The target was ferrous iron transport protein A from Bacillota, a small protein involved in bacterial iron uptake. Its site was a largely hydrophobic surface formed by helices and neighbouring strands and loops.

Target sequence: MEQKQSRQRQHGKYSLYTAPDNCRYTVAAVPDVKILNSLGFYPGTVIHKKKRYRLGGPVLVTSATREIALGKDIASAILVEEDTAI

Starting binder, a nanobody (VHH): QVQLVESGGGLVQPGGSLRLSCVASGFDSRTERILASGWFRQAPGKEREGLSLIMTDGNGVTSYSDSVKGRFTISRDNAKNTVYLQMNSLKPEDTAVYYCVALFRYRGGLYDYWGQGTQVTVSS

Predicted structure:
């Protein structure tokens, strides 16, 4: 099945929590906390959002070589934009 | 003010086990909420490595780095505000300073706090 973006052309930034599932994104902004930076979340990083679990559940993200589950408050604080190819 | 205090480090032989504990205190649960707790380590001359996280919002979902998956187990006692790291099948390469970390929500901001670290040495 071809991956279908939720929109034909993205108009800016998403919260990682609300961003469409199963898409690649570039991190645009992240809270200035060492924990997130040490896990590889900083502006310019390319990540893959796999899915958001229902009922306020976590967001499953692949970053480089690791898969991380981020809770709602954390994922909501990370801003992403559609990964644009050069 | 938030404080994280680690305990349980020390010297152990290869193949042995250790259990690290980290107690969080000094916060007002009416205004400050722990979102995640976890463990990092740093060996001499190496970058700090994230080992494990446990989310406190939701059902306590855990994550592990590949280097420790299957050998280390994170758990949390919510009543004691304590997070644990059970470390089994220890190897010399696990020698490092281990840091407890916690991510808090306060008003509209996120803040992290780090413990002072506890030394773990795996050697014959």
């Amino acid at each position: 099945m071809e991956q279908k973006q939720s929109r034909q052309r993205q108009h800016g930034k998403y919260s990682l929590y609300t961003a469409p599932d199963n898409c690649r994104y570039t991190v645009a902004a992240v809270p200035d906390v060492k924990i997130l930076n040490s896990l590889g979340f900083y502006p310019g990083t390319v990540i893959h959002k796999k899915k958001r679990y229902r009922l306020g559940g976590p967001v499953l993200v692949t970053s480089a070589t690791r898969e991380i589950a981020l809770g709602k408050d954390i994922a909501s604080a990370i801003l992403v934009e559609e990964d644009t190819a050069i | 003010q938030v404080q994280l205090v680690e305990s349980g480090g020390g010297l152990v032989q290869p193949g042995g086990s250790l259990r690290l504990s980290c107690v969080a205190s000094g916060f007002d649960s009416r205004t400050e909420r722990i979102l995640a707790s976890g463990w990092f380590r740093q060996a001499p001359g190496k970058e700090r490595e994230g080992l494990s996280l446990i989310m406190t919002d939701g059902n306590g979902v855990t994550s592990y780095s590949d280097s420790v998956k299957g050998r280390f187990t994170i758990s949390r006692d919510n009543a004691k505000n304590t997070v644990y790291l059970q470390m089994n099948s220890l190897k010399p390469e696990d020698t490092a300073v281990y840091y407890c970390v916690a991510l808090f929500r306060y008003r509209g901001g996120l803040y992290d706090y780090w413990g002072q670290g506890t030394q773990v040495t795996v050697s014959s």

Residues are numbered sequentially along each chain, without an antibody numbering scheme. One part of the target's site held V33, K34, I35, S38 and L39, and the other held P58, A69, L70, G71, D73 and I74. All structures and binding outcomes described here were computational estimates, and none was measured.

In the starting binder, CDR1 met target D73 and I74, while CDR2 lay against target P58, L70, G71 and I74. CDR3 covered target V33, K34 and I35 and reached I74, and framework residues F40 and W114 also packed against target I35. Each mutant was made from the best design so far, called the reference, and compared with it.

The first mutant carried L35Y in CDR1, where the leucine packed against target D73 and I74. It ranked far lower than the starting design, which remained the reference. No reliable binding pose emerged, but a plausible explanation was that the long aromatic side chain did not fit the space the leucine had filled.

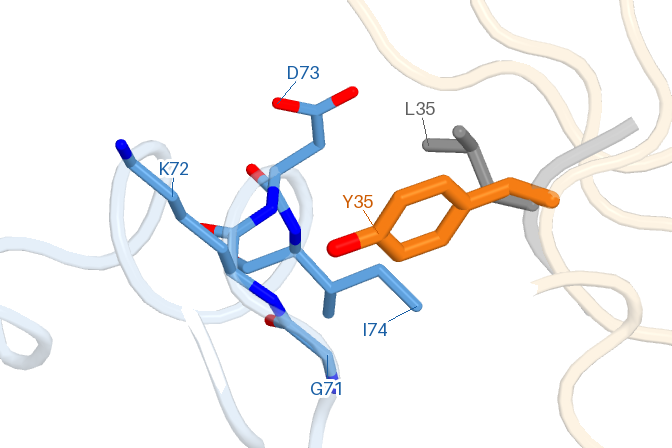
L35Y laid onto the reference pose near target G71, K72, D73 and I74, with the old side chain gray, the new one orange and target residues blue. Here and below, any dashes link polar atoms that lie close in one sampled model; the text counts only contacts that most of the models share.

D112Y replaced a CDR3 aspartate that lay against target V33, K34 and I35 and hydrogen-bonded to the backbone of K34 and I35. Predicted binding was far weaker, and the mutant could not be placed with confidence. A carboxylate is well suited to accepting hydrogen bonds from backbone amides, an arrangement that a bulky tyrosine probably could not reproduce.

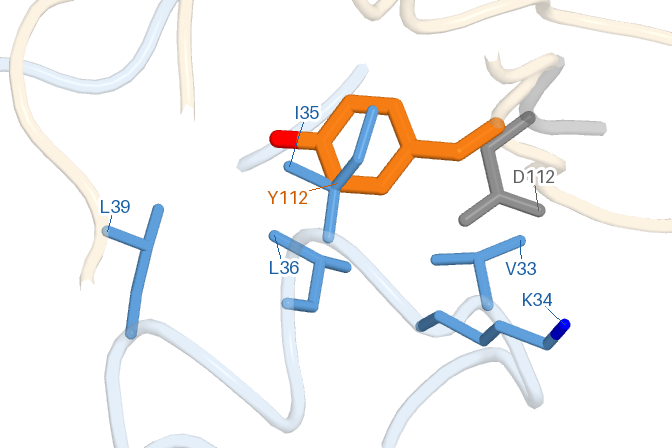
D112Y laid onto the reference pose, with target V33, K34, I35, L36 and L39.

In CDR1, A36G removed a methyl group that only grazed target I74. The replacement was predicted to be harmful. With the resulting pose uncertain, the cause could only be inferred: glycine may have left a gap at the interface or made the backbone too flexible.

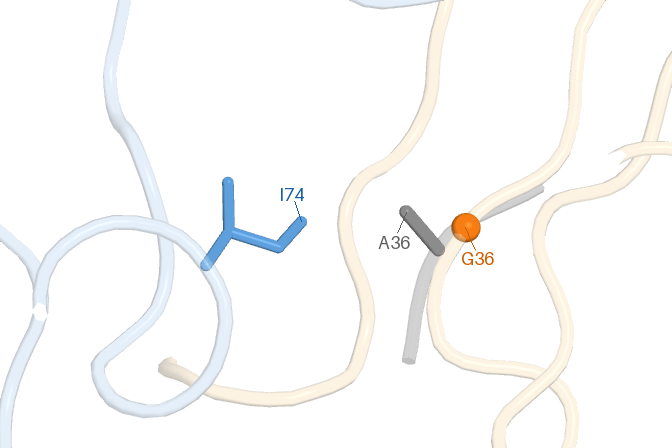
A36G beside target I74.

D57L changed a CDR2 aspartate that rested on target G71, close to the like charge of target D73. This mutant ranked lower and had no dependable pose. Any relief of charge repulsion was apparently outweighed, perhaps because the aspartate helped shape its loop or because leucine suited this polar spot poorly.

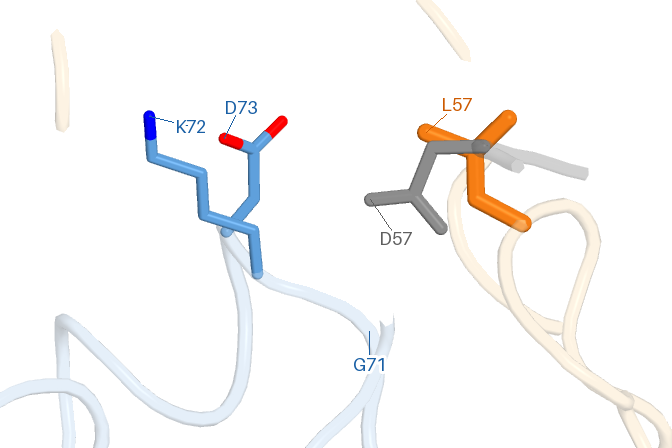
D57L with target G71, K72 and D73.

R30S shortened a CDR1 residue that had no persistent contact with the target. The change was predicted to be neutral and was not kept. Serine made no steady contact either, suggesting that the position lay outside the working interface.

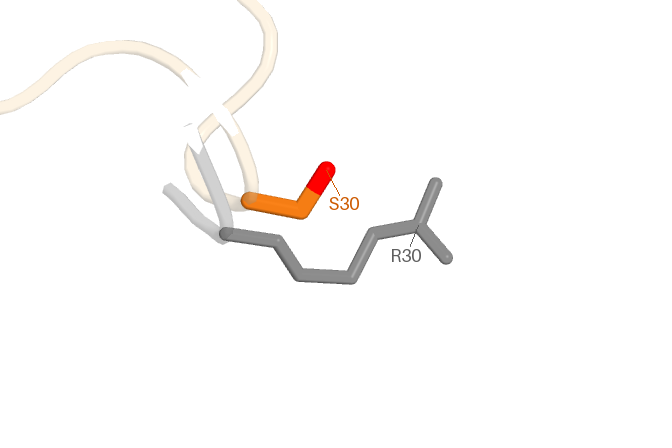
R30S, with no target residue near enough to be drawn.

L35F put phenylalanine in place of the CDR1 leucine lying against target D73 and I74. Predicted binding was much weaker, with no trustworthy pose. Since phenylalanine lacks the hydroxyl of tyrosine, the problem they shared was probably the size and flat shape of the ring.

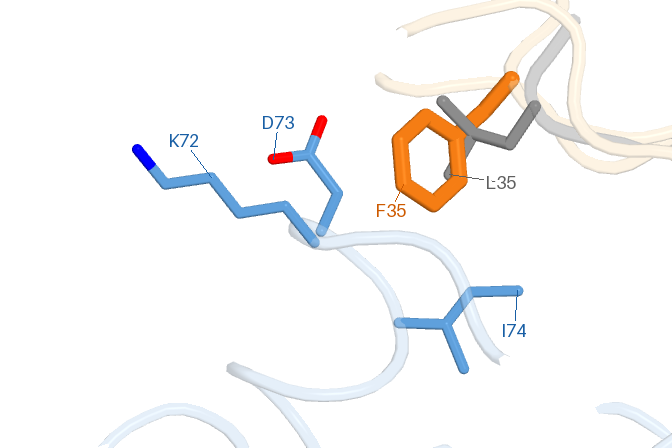
L35F near target K72, D73 and I74.

In CDR2, M55S replaced a methionine that packed against target L70 and I74. The mutant ranked lower, and its placement was uncertain. In the starting design, exchanging this hydrophobic contact for a small polar group may have left CDR2 with too little hold on the target.

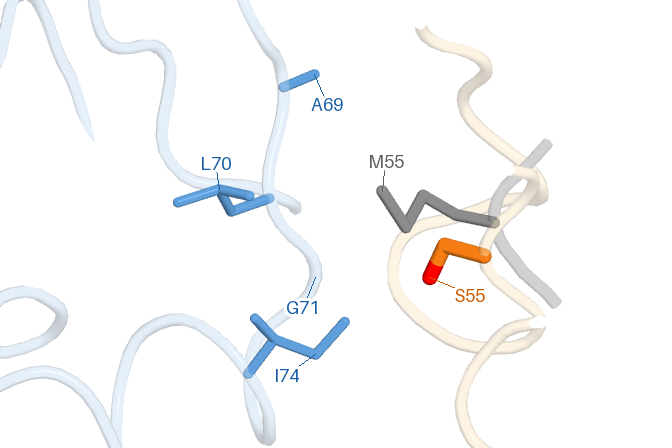
M55S with target A69, L70, G71 and I74.

M55R was combined with R105L, altering the same methionine on target L70 and I74 and a CDR3 arginine that brushed target D73. Together they were predicted to be strongly deleterious, and no clear pose was found. Placing a charge against hydrophobic side chains could have been costly, although the effects of the two replacements could not be separated.

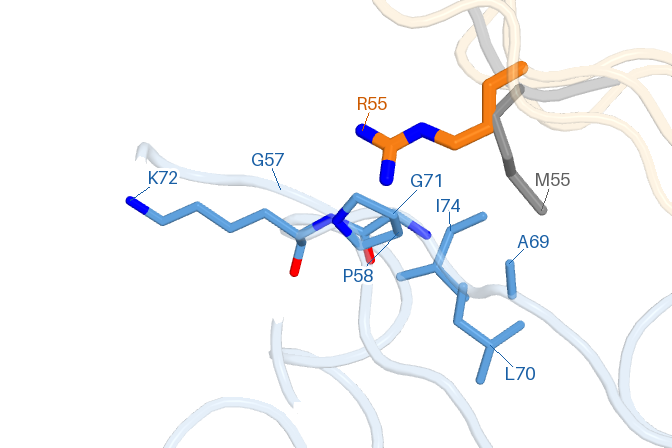
M55R laid onto the reference pose, near target P58, A69, L70, G71 and I74.

A36M lengthened the CDR1 alanine that just reached target I74. Predicted binding was stronger, and this mutant became the reference. The methionine packed against both I35 and I74 of the target. Elsewhere, binder M55 lost its contact with I74, and binder R48 came near the like charge of target K34. A flexible hydrophobic side chain probably filled space between the two isoleucines, which also fitted the lower rank of glycine here.

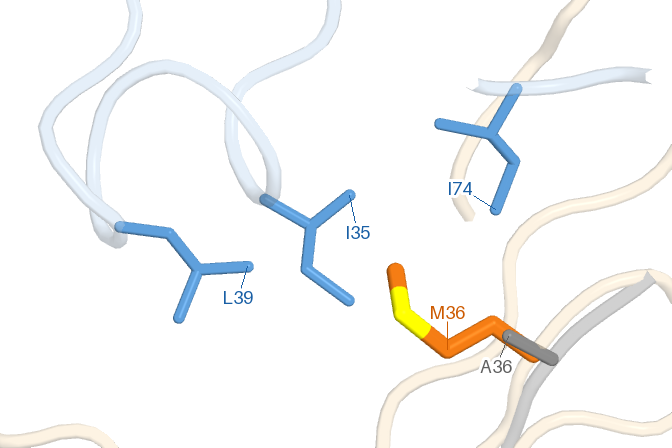
A36M with target I35, L39 and I74.

On the A36M background, L35Y was paired with Y111N. The leucine had packed against target D73 and I74, while the CDR3 tyrosine had only skimmed target V33. The pair ranked far lower and gave no reliable pose. L35Y had done similar damage alone, so it was a sufficient explanation, and the effect of Y111N stayed unknown.

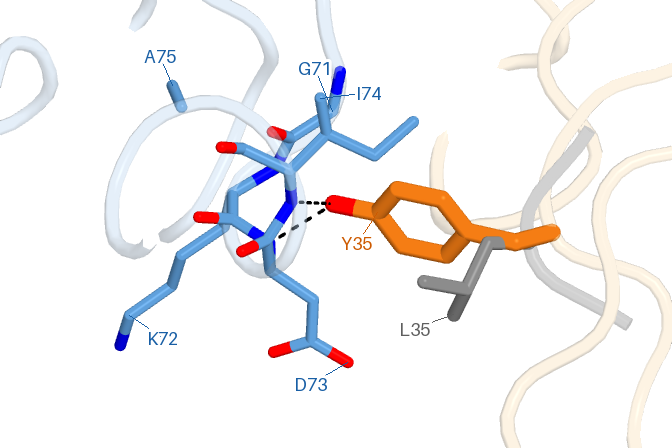
L35Y beside target G71, K72, D73, I74 and A75.

Another mutant joined D28N, at a CDR1 position with no steady target contact, to L35F, at the leucine touching target D73 and I74. Binding was predicted to be far weaker, and the complex could not be modelled confidently. The ring at binder position 35 was again the likely cause.

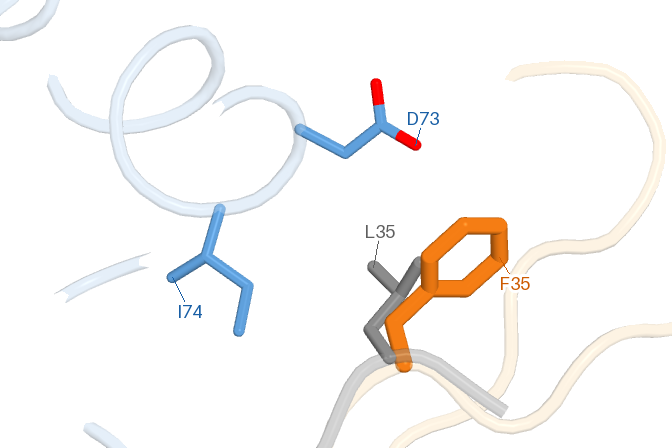
L35F with target D73 and I74.

V61A trimmed a CDR2 valine that, in this reference, made only glancing contact with target P58 and A69. It was predicted to be harmless but was not carried forward. The alanine still brushed A69, and binder S63 gained a hydrogen bond to the backbone of target E67. The extra bulk of valine seemed to contribute little in this pose.

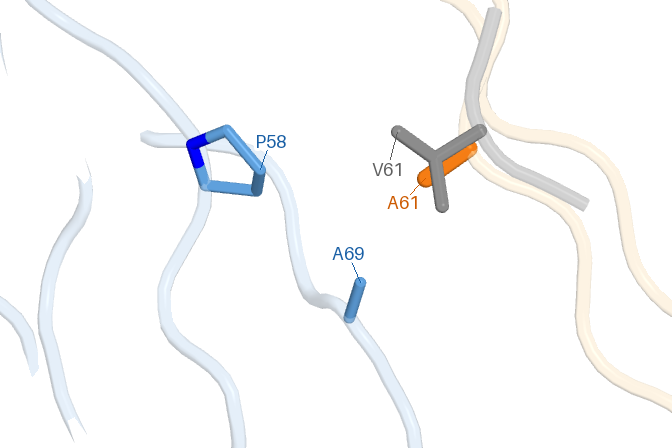
V61A near target P58 and A69.

R105P replaced the CDR3 arginine that lightly touched target D73. The mutant ranked lower. Proline made no lasting contact with the target, and because the lost contact had been so slight, a restriction of the CDR3 backbone may have mattered more than the missing charge.

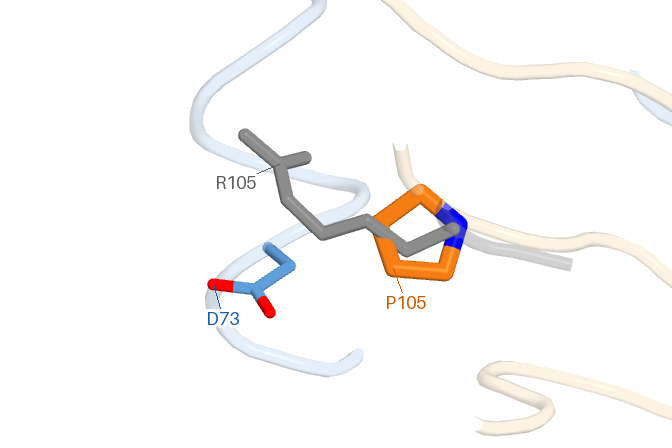
R105P beside target D73.

E32L and M55F were made together, at a CDR1 glutamate without steady target contact and at the CDR2 methionine resting on target L70. Predicted binding was weaker. Binder L32 remained out of contact, F55 packed against target I68, L70 and I74, and binder L103 gained contact with target L36. The added contacts did not explain the result, and neither replacement could be singled out.

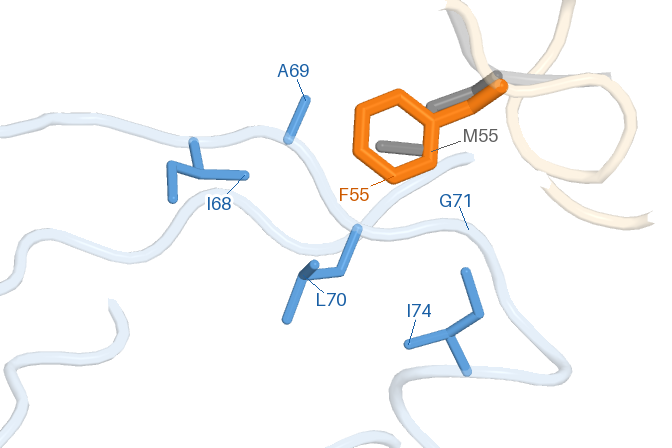
M55F with target I68, A69, L70, G71 and I74.

G60I was paired with D112E. The CDR2 glycine had no stable target contact, whereas the CDR3 aspartate lay against target V33, K34 and I35 and hydrogen-bonded to the backbone of the latter two. The combination was predicted to be beneficial, and both replacements joined A36M in the reference.

Binder I60 now packed against target P58 and A69, while E112 preserved the interactions of the aspartate. The pose shifted, bringing binder L53 onto target I35 and binder Y64 into packing and a hydrogen bond with target S38. Binder M36 lost target I35, and binder F40 lost target I35 and L39. The gain may have come from a new hydrophobic foothold, from the longer reach of the carboxylate, or from both, as neither replacement was tried alone.

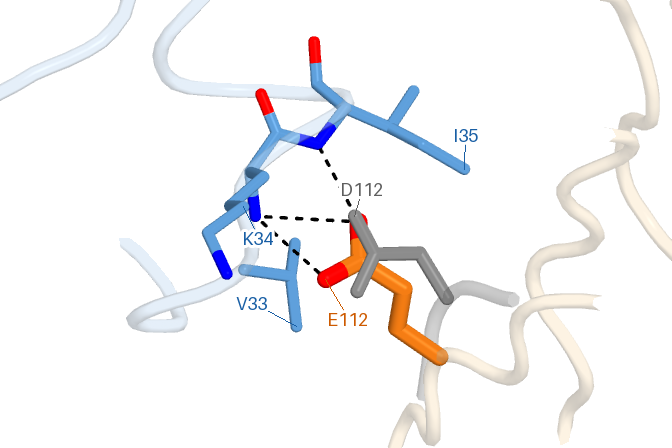
D112E with target V33, K34 and I35.

R105K changed the CDR3 arginine, which in the shifted pose packed against target D73 and formed a salt bridge with it. Predicted binding was about the same, so the reference stood. Lysine kept both interactions, as might be expected of another long, positive side chain, and binder R48 was no longer close to target K34.

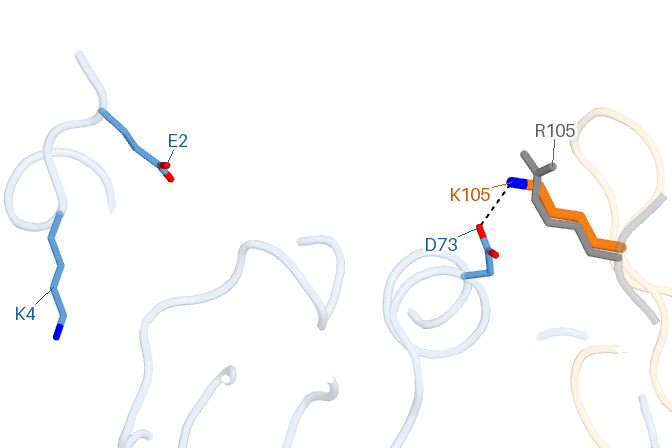
R105K near target E2, K4 and D73.

L103N put a polar amide in place of the CDR3 leucine lying against target V33 and I74. This was predicted to be very harmful, and no convincing pose remained. Asparagine is not much smaller than leucine, so the position probably depended on hydrophobic character to link the two parts of the site.

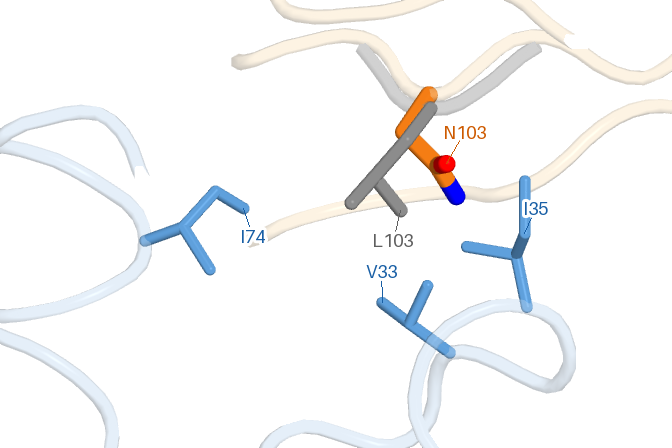
L103N with target V33, I35 and I74.

R105M removed the charge from the CDR3 residue that packed against target D73 and paired with its carboxylate. The mutant ranked about level with the reference and was not adopted. Methionine kept the packing without the salt bridge, and binder R48 again moved away from target K34. The charge therefore seemed dispensable when a long, flexible side chain remained.

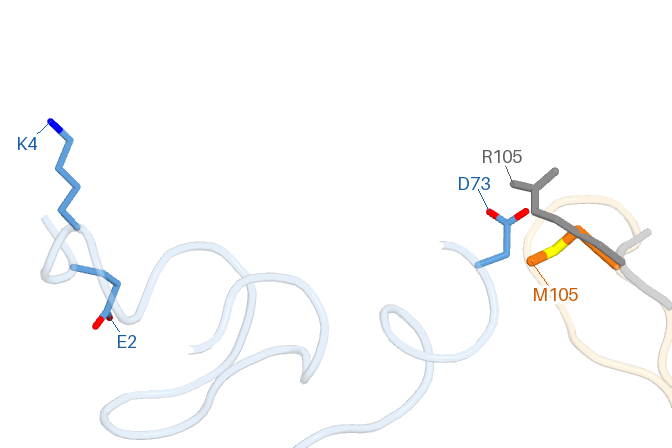
R105M near target E2, K4 and D73.

M55G removed the CDR2 side chain that rested on target L70. Predicted binding was stronger, and the mutant became the reference. Glycine made no steady target contact, but binder M36 now packed against target I35 and L39, and binder F40 against target K34. Binder L35 lost contact with target D73 and F40 with target S38, while binder R48 no longer sat near the like charge of target K34.

Removing the side chain may have let the binder settle more closely around M36. Serine had ranked lower at position 55, but that was before M36 and I60 supplied other hydrophobic contacts and before the pose shifted. Either this changed background or the backbone freedom of glycine could have accounted for the difference.

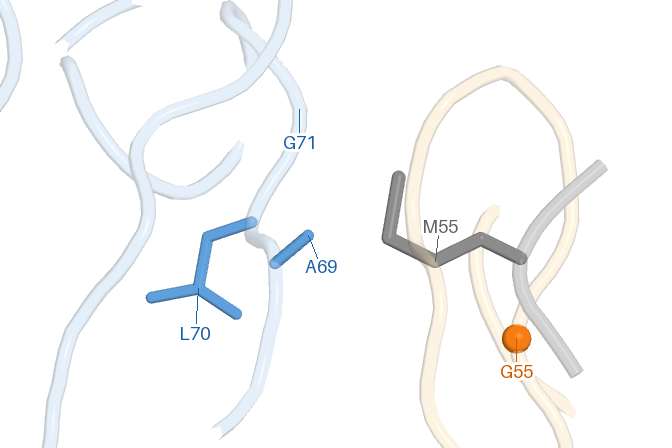
M55G with target A69, L70 and G71.

The best design overall carried A36M, M55G, G60I and D112E. It ranked far higher than the starting design, and its interface was predicted with moderate confidence.

Final sequence: QVQLVESGGGLVQPGGSLRLSCVASGFDSRTERILMSGWFRQAPGKEREGLSLIGTDGNIVTSYSDSVKGRFTISRDNAKNTVYLQMNSLKPEDTAVYYCVALFRYRGGLYEYWGQGTQVTVSS

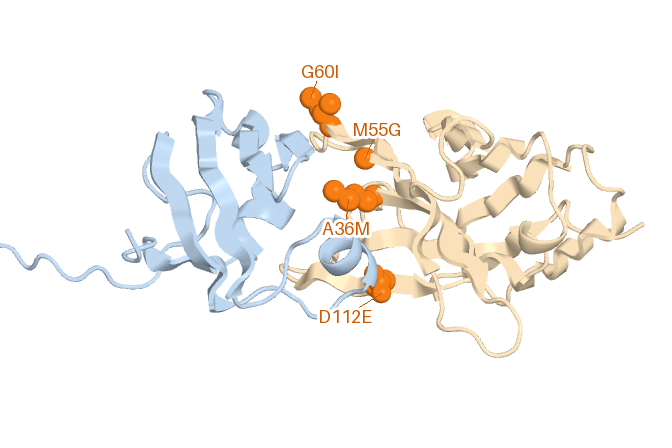
The whole final complex, with the target pale blue, the binder pale orange and the side chains that differ from the start as orange spheres.

Taken together, the predictions favored a binder that covered target V33, I35, L39 and I74 with nonaromatic hydrophobic side chains. The central binder residues were leucines at positions 35 and 103 and methionine at 36, supported in the final model by L53, V101 and L110. At binder position 112 they favored a carboxylate able to hydrogen-bond to the backbone of target K34 and I35. Glutamate there was favored together with isoleucine at 60, which in the final model packed against target A69 and formed a backbone hydrogen bond with it. Once these were present, glycine was preferred to methionine at binder position 55, while position 105, beside target D73, accepted a long side chain with or without positive charge.

The binder changes to avoid, by the same predictions, were aromatic rings at 35, tyrosine at 112, asparagine at 103, glycine at 36, leucine at 57 and proline at 105. Serine at 55 was disfavored in the starting design, and arginine and phenylalanine there appeared only in double mutants that ranked lower.